# Designing a minibinder for FlgN

Our target was the putative flagellar protein FlgN from Moritella.

Target sequence: MTIKTLPELLVLQVSYVEQLLTLLTAEKSALESRDVTALEKLSQDKEQKITQVAELDVKINLHPDAAELLSTYLSQKQQIETELTQCQELNDVNGKLIELNLRNSKRLTDTIVRSRSRNNITYDKLGRTRGSSSTLGLTFKS

Starting binder: MSRRRRRRFAEVSPRYREMYVYGQLASLLAEIQSVFALIAASGDDDEEKRRRLEERLERLLRRIERVRAELA

The predicted pose of the binder on its target:
């Protein structure tokens, strides 16, 4: 078939949105476990899937039968919107995890760069050190 | 793949743009975590390597701020 019907596009979009939800779930796990390799791959896979979802959304809305989204195919449209809302909710959770980790990374970078004068520190204990008489753990302005 | 990808996301929904931007930020976070691991493993016996790693951290943080601005 060279032209897909509206129900065929809707089935494909359900599949794409469910794949996006799976990627967001894996992203949450990778953030929690600090799995660097997984985060890099998930970013690429997520970008591709978001593009596919967005492009297919345009095709669905421009389909000759798009008026039937309000009638014949309302339940499929509602399923897609429900699952996109689930994606958005998980993206919000992941966004908060990312922002927390970025804030911590910025503070650690500032400490590493500014506290390397004459003090001995270990990077795994930058907020709490017993083996040094220095001013370890100071918050530096950046 | 076209340079218009960001424009298409804005035309469809802010949710797609936010998911895309947070994906980019997660990737940059992963790069920072890799550099922290290299710093922790290197010790203090190669000051030039440590300096280059610290400069990379600062560059990554600046890139993160530029990408985060896309959420505004």
């Amino acid at each position: 078939m060279t032209i897909k019907t509206l129900p065929e596009l809707l089935v494909l979009q359900v599949s794409y949105v469910e794949q996006l939800l799976t990627l967001l779930t894996a992203e949450k796990s990778a953030l929690e476990s600090r799995d660097v390799t997984a985060l890099e791959k998930l970013s690429q896979d997520k970008e591709q899937k978001i593009t596919q979802v967005a492009e297919l959304d345009v095709k669905i809305n421009l389909h000759p039968d798009a008026a039937e989204l309000l009638s014949t195919y309302l339940s499929q449209k509602q399923q897609i919107e429900t699952e996109l809302t689930q994606c958005q909710e998980l993206n919000d959770v992941n966004g908060k995890l990312i922002e927390l980790n970025l804030r911590n990374s910025k503070r650690l970078t500032d400490t590493i760069v500014r506290s390397r004068s004459r003090n001995n520190i270990t990077y795994d204990k930058l907020g709490r050190t017993r083996g040094s008489s220095s001013t370890l753990g100071l918050t530096f302005k950046s | 793949m076209s340079r218009r990808r960001r424009r298409r996301f804005a035309e469809v929904s802010p949710r797609y743009r936010e998911m895309y931007v947070y994906g980019q930020l997660a990737s940059l976070l992963a790069e920072i975590q890799s550099v922290f691991a290299l710093i922790a493993a290197s010790g203090d016996d190669d000051e030039e390597k440590r300096r280059r790693l610290e400069e990379r951290l600062e560059r990554l943080l600046r890139r993160i701020e530029r990408v985060r601005a896309e959420l505004a």

Every structure and binding effect here is a model prediction, and experiments might tell another story.

## Round 1

We began with Arg5Ala and Ile39Leu in the binder. All told, this variant was predicted to bind much like the incumbent, our starting design. Ala5 gave up a salt bridge to target Glu47, apparently a dispensable one, while neither residue at 39 touched the target steadily.

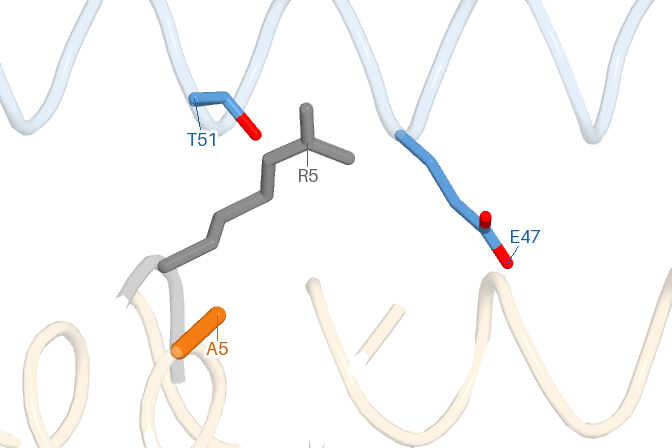
Arg5Ala near target Glu47 and Thr51, with the old side chain gray, the new one orange and target residues blue. These views use one predicted model apiece and draw its polar contacts as dashes; only those that persist from model to model count as bonds in the text.

## Round 2

With Tyr20Gln, Gln33Met and Ile64Leu included, the binder was expected to underperform the incumbent badly. Gln20 left target Glu47 for Ile50, Met33 reached beyond target Val36 to Arg34 and Leu39, and Leu64 stayed against target Leu102. Losing the ring at 20 may have hurt, though two salt bridges also disappeared elsewhere.

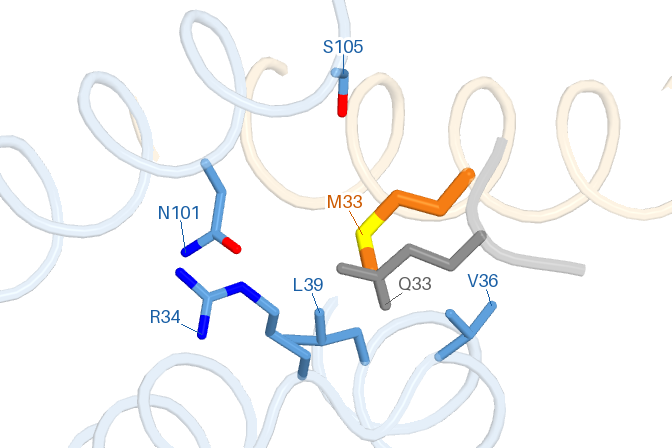
Gln33Met with target Arg34, Val36, Leu39, Asn101 and Ser105.

## Round 3

The computed effect of Val12Leu and Tyr16Phe on binding was neutral. Loop position 12 still only grazed the target. Phe16 kept the tyrosine's contacts with target Val53, Ala54 and Leu84, suggesting that this greasy patch needed no hydroxyl.

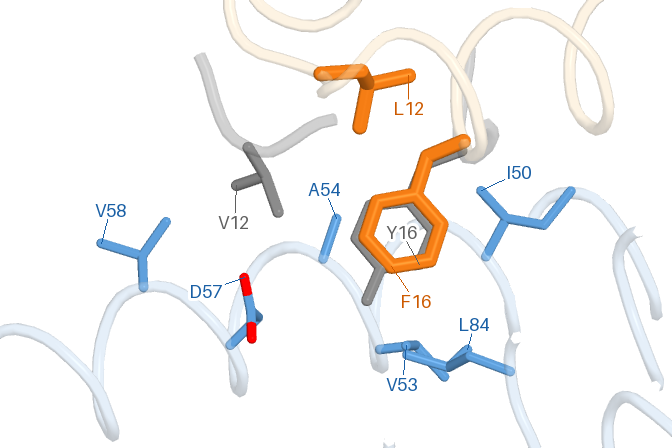
Tyr16Phe and Val12Leu with target Val53, Ala54, Val58 and Leu84.

## Round 4

The Asp44Asn and Glu47Arg variant was modelled to bind about as tightly as the incumbent. Loop position 44 made no lasting contact either way. Reversing the charge at binder position 47 broke its salt bridge to target Arg116, at little apparent cost.

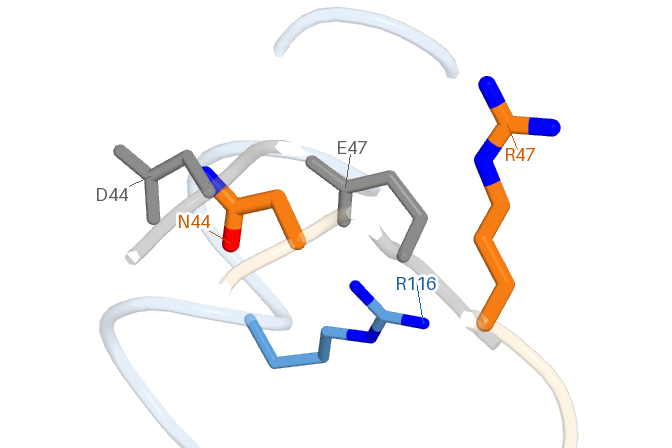
Glu47Arg and Asp44Asn with target Arg116.

## Round 5

The Arg8Trp and Gln24Asp variant showed essentially unchanged predicted binding. Trp8 traded a salt bridge with target Glu55 for packing on Ala54. Asp24 brought negative charge near target Glu47, while binder Tyr20 gained contacts with target Ile50 and Thr51. Perhaps these changes cancelled.

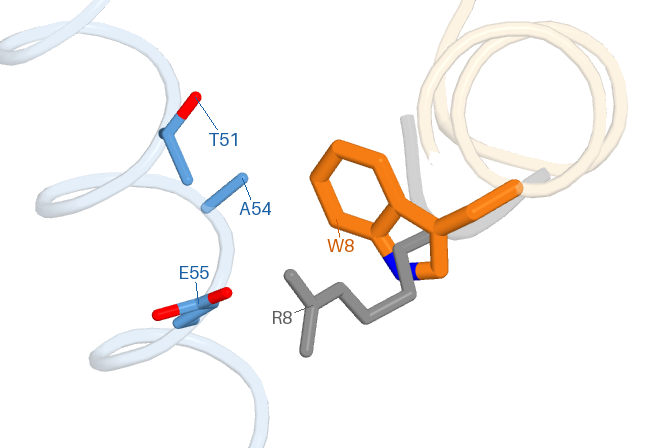
Arg8Trp with target Thr51, Ala54 and Glu55.

## Round 6

All told, Val12Ala with Glu47Asp left predicted binding about where it was. Ala12 lost its glancing contacts, and the shorter Asp47 no longer paired with target Arg116. So we still had the starting design.

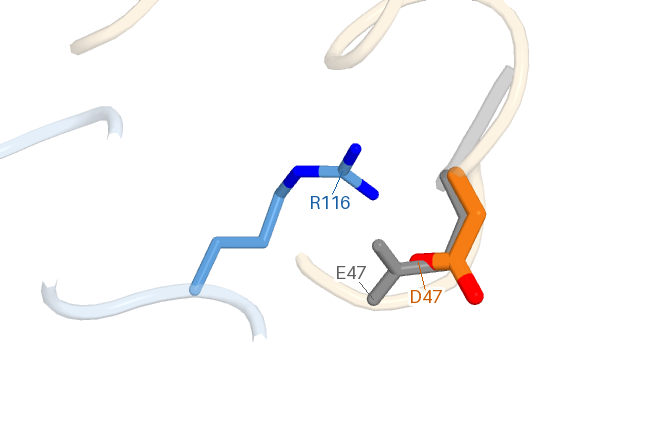
Glu47Asp with target Arg116.

## Round 7

With Tyr20Phe and Ile64Val included, the binder was expected to outbind the incumbent, and both mutations were carried forward. Phe20, in the second helix, still lay against target Glu47, and Val64, in the third, against target Leu102. Each side chain was a little smaller, but those unchanged partners don't explain the gain.

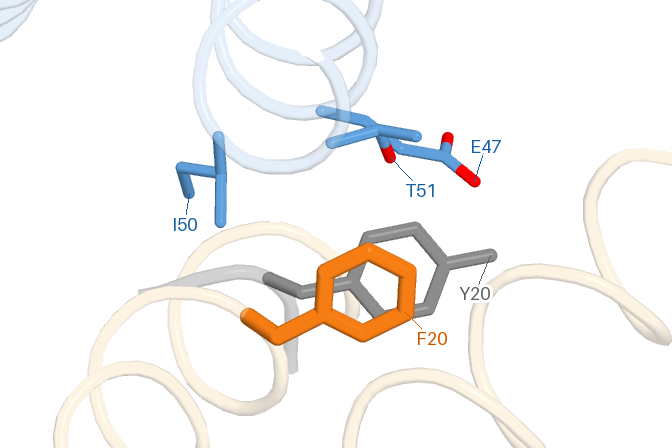
Tyr20Phe with target Glu47, Ile50 and Thr51.

## Round 8

The predicted effect of Met19Lys, Tyr22Ala and Val64Ser on binding was strongly negative. Met19 had nestled among target Leu20, Ile50, Cys87 and Asn91, whereas lysine turned to Gln88. Ala22 kept almost none of the tyrosine's packing on target Asn91, Gly95, Ile98 and Glu99. Ser64 put a polar group against target Leu102, and the binder shifted. Stripping away so much nonpolar surface probably undermined the fit.

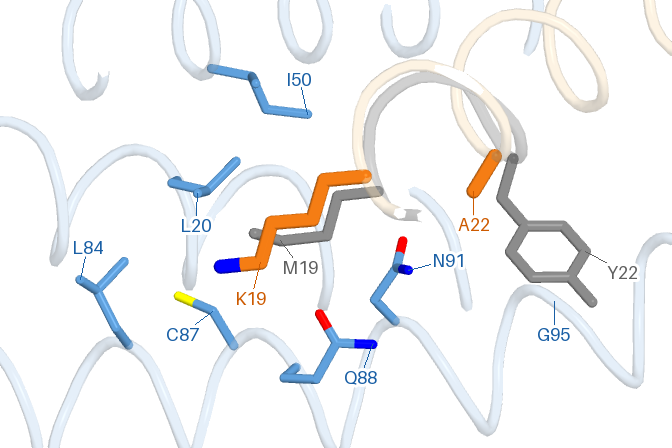
Met19Lys and Tyr22Ala with target Leu20, Ile50, Cys87, Gln88, Asn91 and Gly95.

## Round 9

The Leu61Met and Val64Ile variant was predicted to bind less tightly than the incumbent. Position 61 stayed on target Lys106 and Thr109, and position 64 on target Leu102, so the contacts offered little explanation. Still, undoing one of round 7's mutations hinted that valine suited 64.

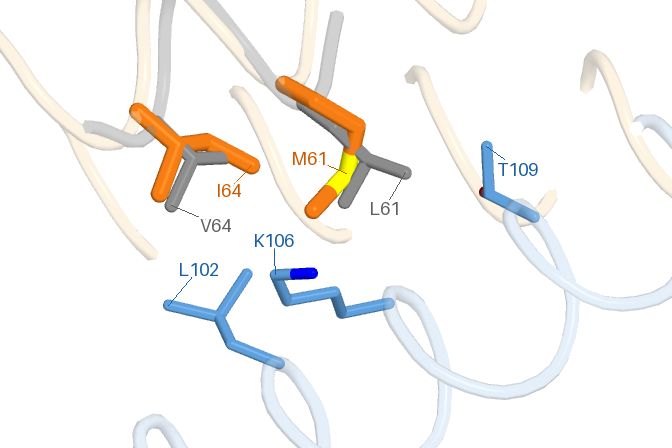
Leu61Met and Val64Ile with target Leu102, Lys106 and Thr109.

## Round 10

The Phe9Leu, Phe36Trp and Leu57Lys variant showed sharply reduced predicted binding. Leu9 left target Ile50 and Ala54 for Glu55. The bulkier Trp36 lost target Ile112 and picked up Thr109, to which Lys57 also hydrogen-bonded. That bond seemingly couldn't offset disturbed hydrophobic packing at both ends of the interface.

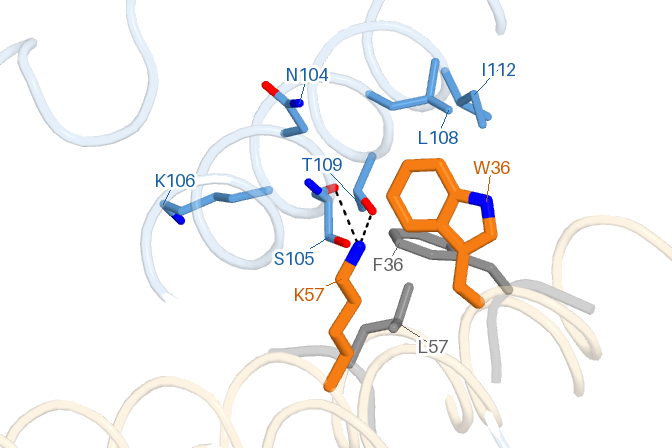
Phe36Trp and Leu57Lys with target Ser105, Leu108, Thr109 and Ile112.

## Round 11

All told, the Phe20Met, Glu58Arg and Leu61Met variant was computed to bind much like the incumbent. Each kept its target partners: Glu47 for position 20, Val113 for 58, and Lys106 and Thr109 for 61. The methionines added target Ile50 and Ser105, respectively. With Met61 tolerated here, Val64Ile became the likelier culprit in round 9.

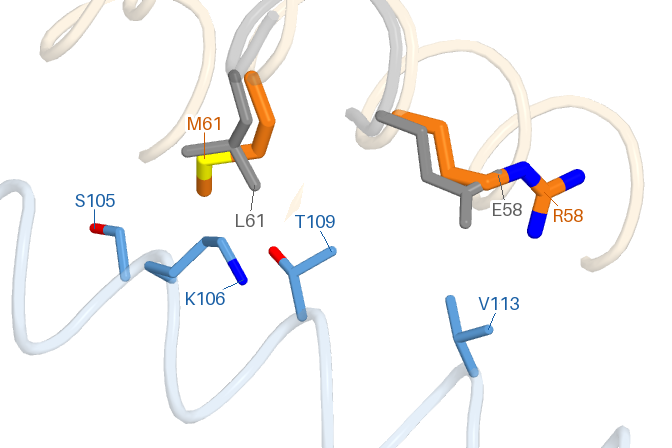
Leu61Met and Glu58Arg with target Ser105, Lys106, Thr109 and Val113.

## Round 12

With Phe36Met, Leu57Arg and Arg68Glu included, the binder was expected to underperform the incumbent. Met36 held target Leu108 but lost Ser105 and Ile112, while Glu68 gave up the salt bridge to target Glu99. Arg57 hydrogen-bonded to target Thr109, and again that bond didn't rescue the design.

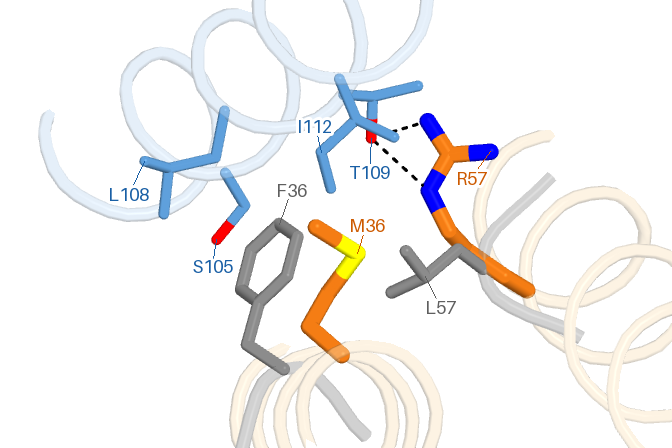
Phe36Met and Leu57Arg with target Ser105, Leu108, Thr109 and Ile112.

## Round 13

The modelled effect of Glu47Gln, Glu54Ser and Val64Ile on binding was negative. Both salt bridges to target Arg116 vanished, and little Ser54 only brushed target Ile112. But Ile64, still on target Leu102, had also featured in round 9's decline, so we couldn't simply blame the charges.

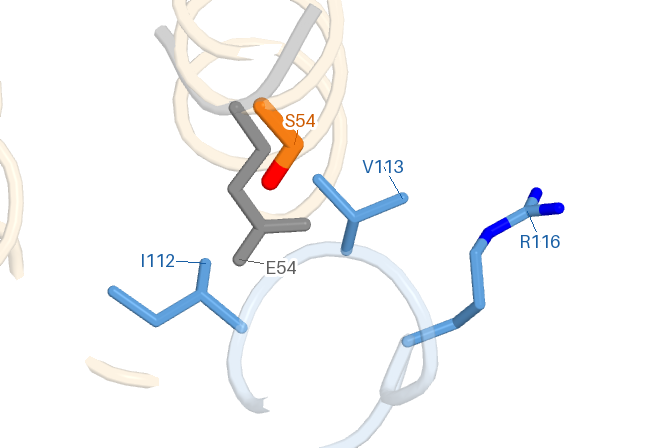
Glu54Ser with target Ile112, Val113 and Arg116.

## Round 14

The Ser34Ala, Leu57Ser and Glu58Asp variant was predicted to bind far less tightly than the incumbent. Position 34 remained marginal, but the shortened side chains at 57 and 58 lost target Thr109 and Val113. The third helix probably needed their reach.

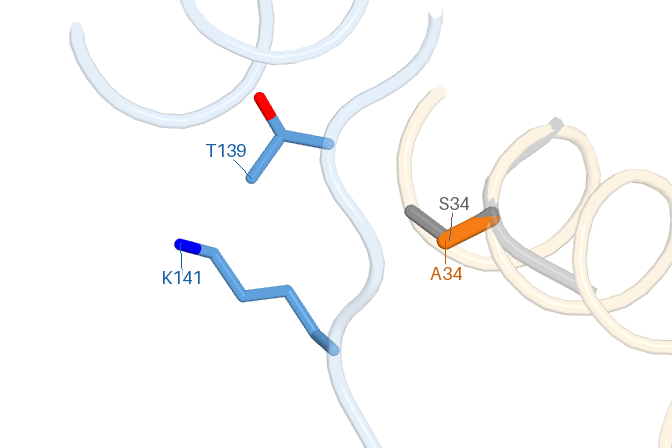
Ser34Ala with target Thr139 and Lys141, the old binder laid onto the new pose.

## Round 15

The Arg15Gln, Leu57Ala and Leu61Ala variant showed reduced predicted binding. Gln15 exchanged a salt bridge to target Glu81 and packing on Leu84 for contact with Gln88. Neither alanine held on to the target, which plausibly left gaps where the leucines had covered target Lys106 and Thr109.

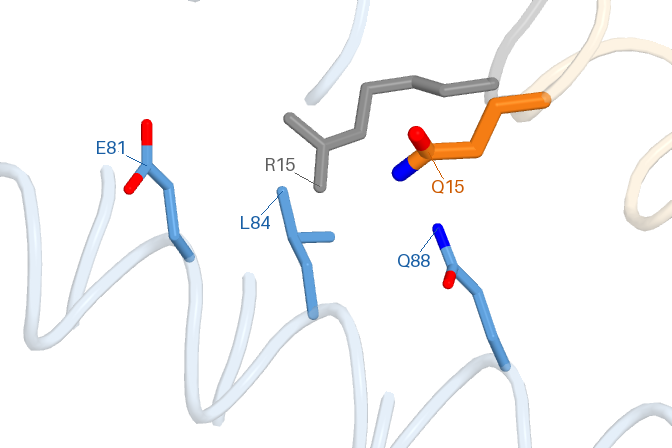
Arg15Gln with target Glu81, Leu84 and Gln88.

## Round 16

All told, Arg15Lys with Glu54Ser made little difference to predicted binding. Lys15 moved to target Gln88, and the bridges to target Glu81 and Arg116 were lost. That pointed toward the missing leucines as the trouble in round 15, and toward Ile64 in round 13.

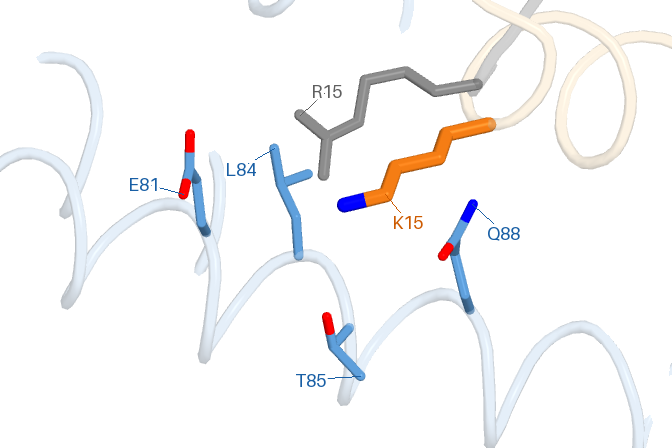
Arg15Lys with target Glu81, Leu84, Thr85 and Gln88.

## Round 17

With Arg8Ile, Glu18Arg and Ser27Gly included, the binder was expected to outbind the incumbent, and all three were carried forward. Arg8 had by then lost steady contact, whereas Ile8 packed on target Ala54 and Glu55. Arg18 turned repulsion from target Asp92 into a salt bridge. Gly27, lacking a side chain, may have let the helix sit closer, and both it and binder Gly23 gained backbone hydrogen bonds to target Ser43. Any of these could have helped.

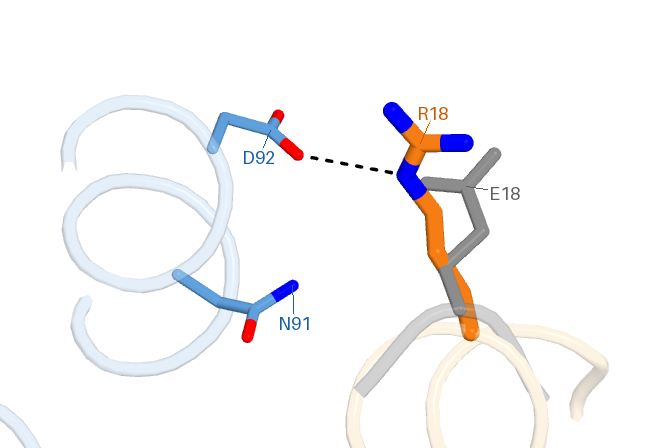
Glu18Arg with target Asn91 and Asp92.

## Round 18

The computed effect of Ile8Arg and Leu61Lys on binding was negative. Arg8 lost the isoleucine's packing, and neighboring binder Arg4 and Arg5 let go of target Glu55 and Thr51. Lys61 left target Lys106, perhaps repelled by its charge, and only skimmed Thr109.

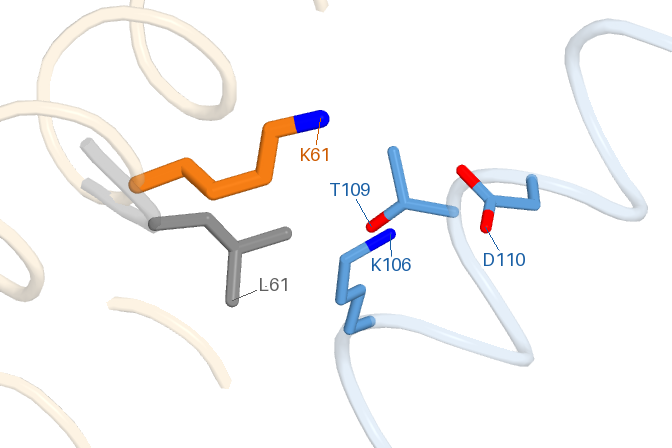
Leu61Lys with target Lys106, Thr109 and Asp110.

## Round 19

The Tyr16Phe, Phe36Asn and Arg50Ile variant was predicted to bind less tightly than the incumbent. Phe16 lost target Ile50 and a hydrogen bond to Asp57, Ile50 of the binder newly touched target Arg116, and the pose shifted. Asn36 traded packing on target Leu108 and Ile112 for hydrogen bonds to Ser105's backbone and Thr109. Since Phe16 was tolerated earlier, losing the ring at 36 seemed the likelier cost.

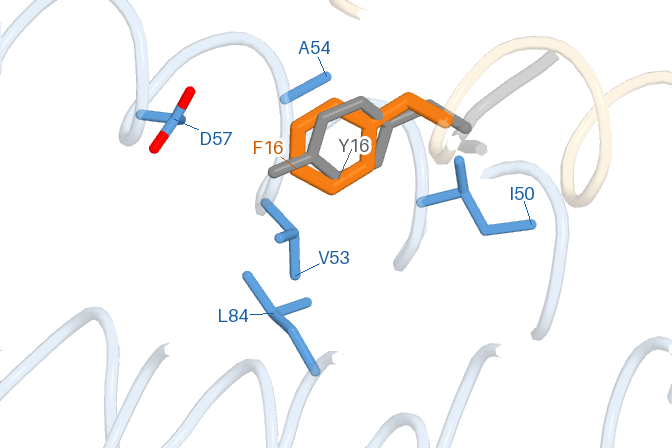
Tyr16Phe with target Ile50, Val53, Ala54, Asp57 and Leu84.

## What the target wants

The best design came from round 17 and carried Arg8Ile, Glu18Arg, Tyr20Phe, Ser27Gly and Ile64Val. Its modelled interface was confident, and it was predicted to bind far better than the start.

Final binder: MSRRRRRIFAEVSPRYRRMFVYGQLAGLLAEIQSVFALIAASGDDDEEKRRRLEERLERLLRRVERVRAELA

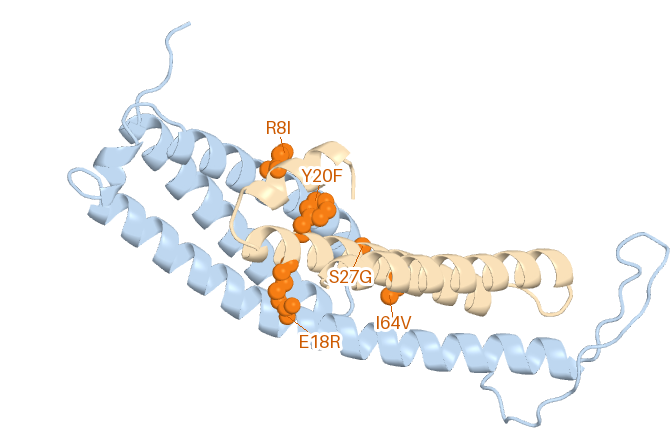
The final complex, with the target pale blue, the binder pale orange and side chains changed from the start as orange spheres.

Mutations always came in groups, so single assignments remain inferences. The predictions favored continuous nonpolar packing along the target's helices. At one end, that meant binder Ile8, Phe9, an aromatic ring at 16, Met19, and phenylalanine or methionine at 20, gathered around target Ile50 and Ala54. In the middle, it meant binder Tyr22 over target Gly95 and Glu99, and a compact valine at 64 against target Leu102. At the far end, it meant binder Phe36 on target Leu108 and Ile112, Leu57 and leucine or methionine at 61 on target Thr109, and a long side chain at 58 reaching target Val113.

The predictions also favored the combination that placed binder Gly27 beside target Ser43 and binder Arg18 opposite target Asp92, although salt bridges from binder positions 15, 47 and 54 looked expendable. They argued against shrinking the packing residues to alanine or serine, against replacing Phe36, and against trading hydrophobic contact for polar or charged groups, even when a new hydrogen bond appeared.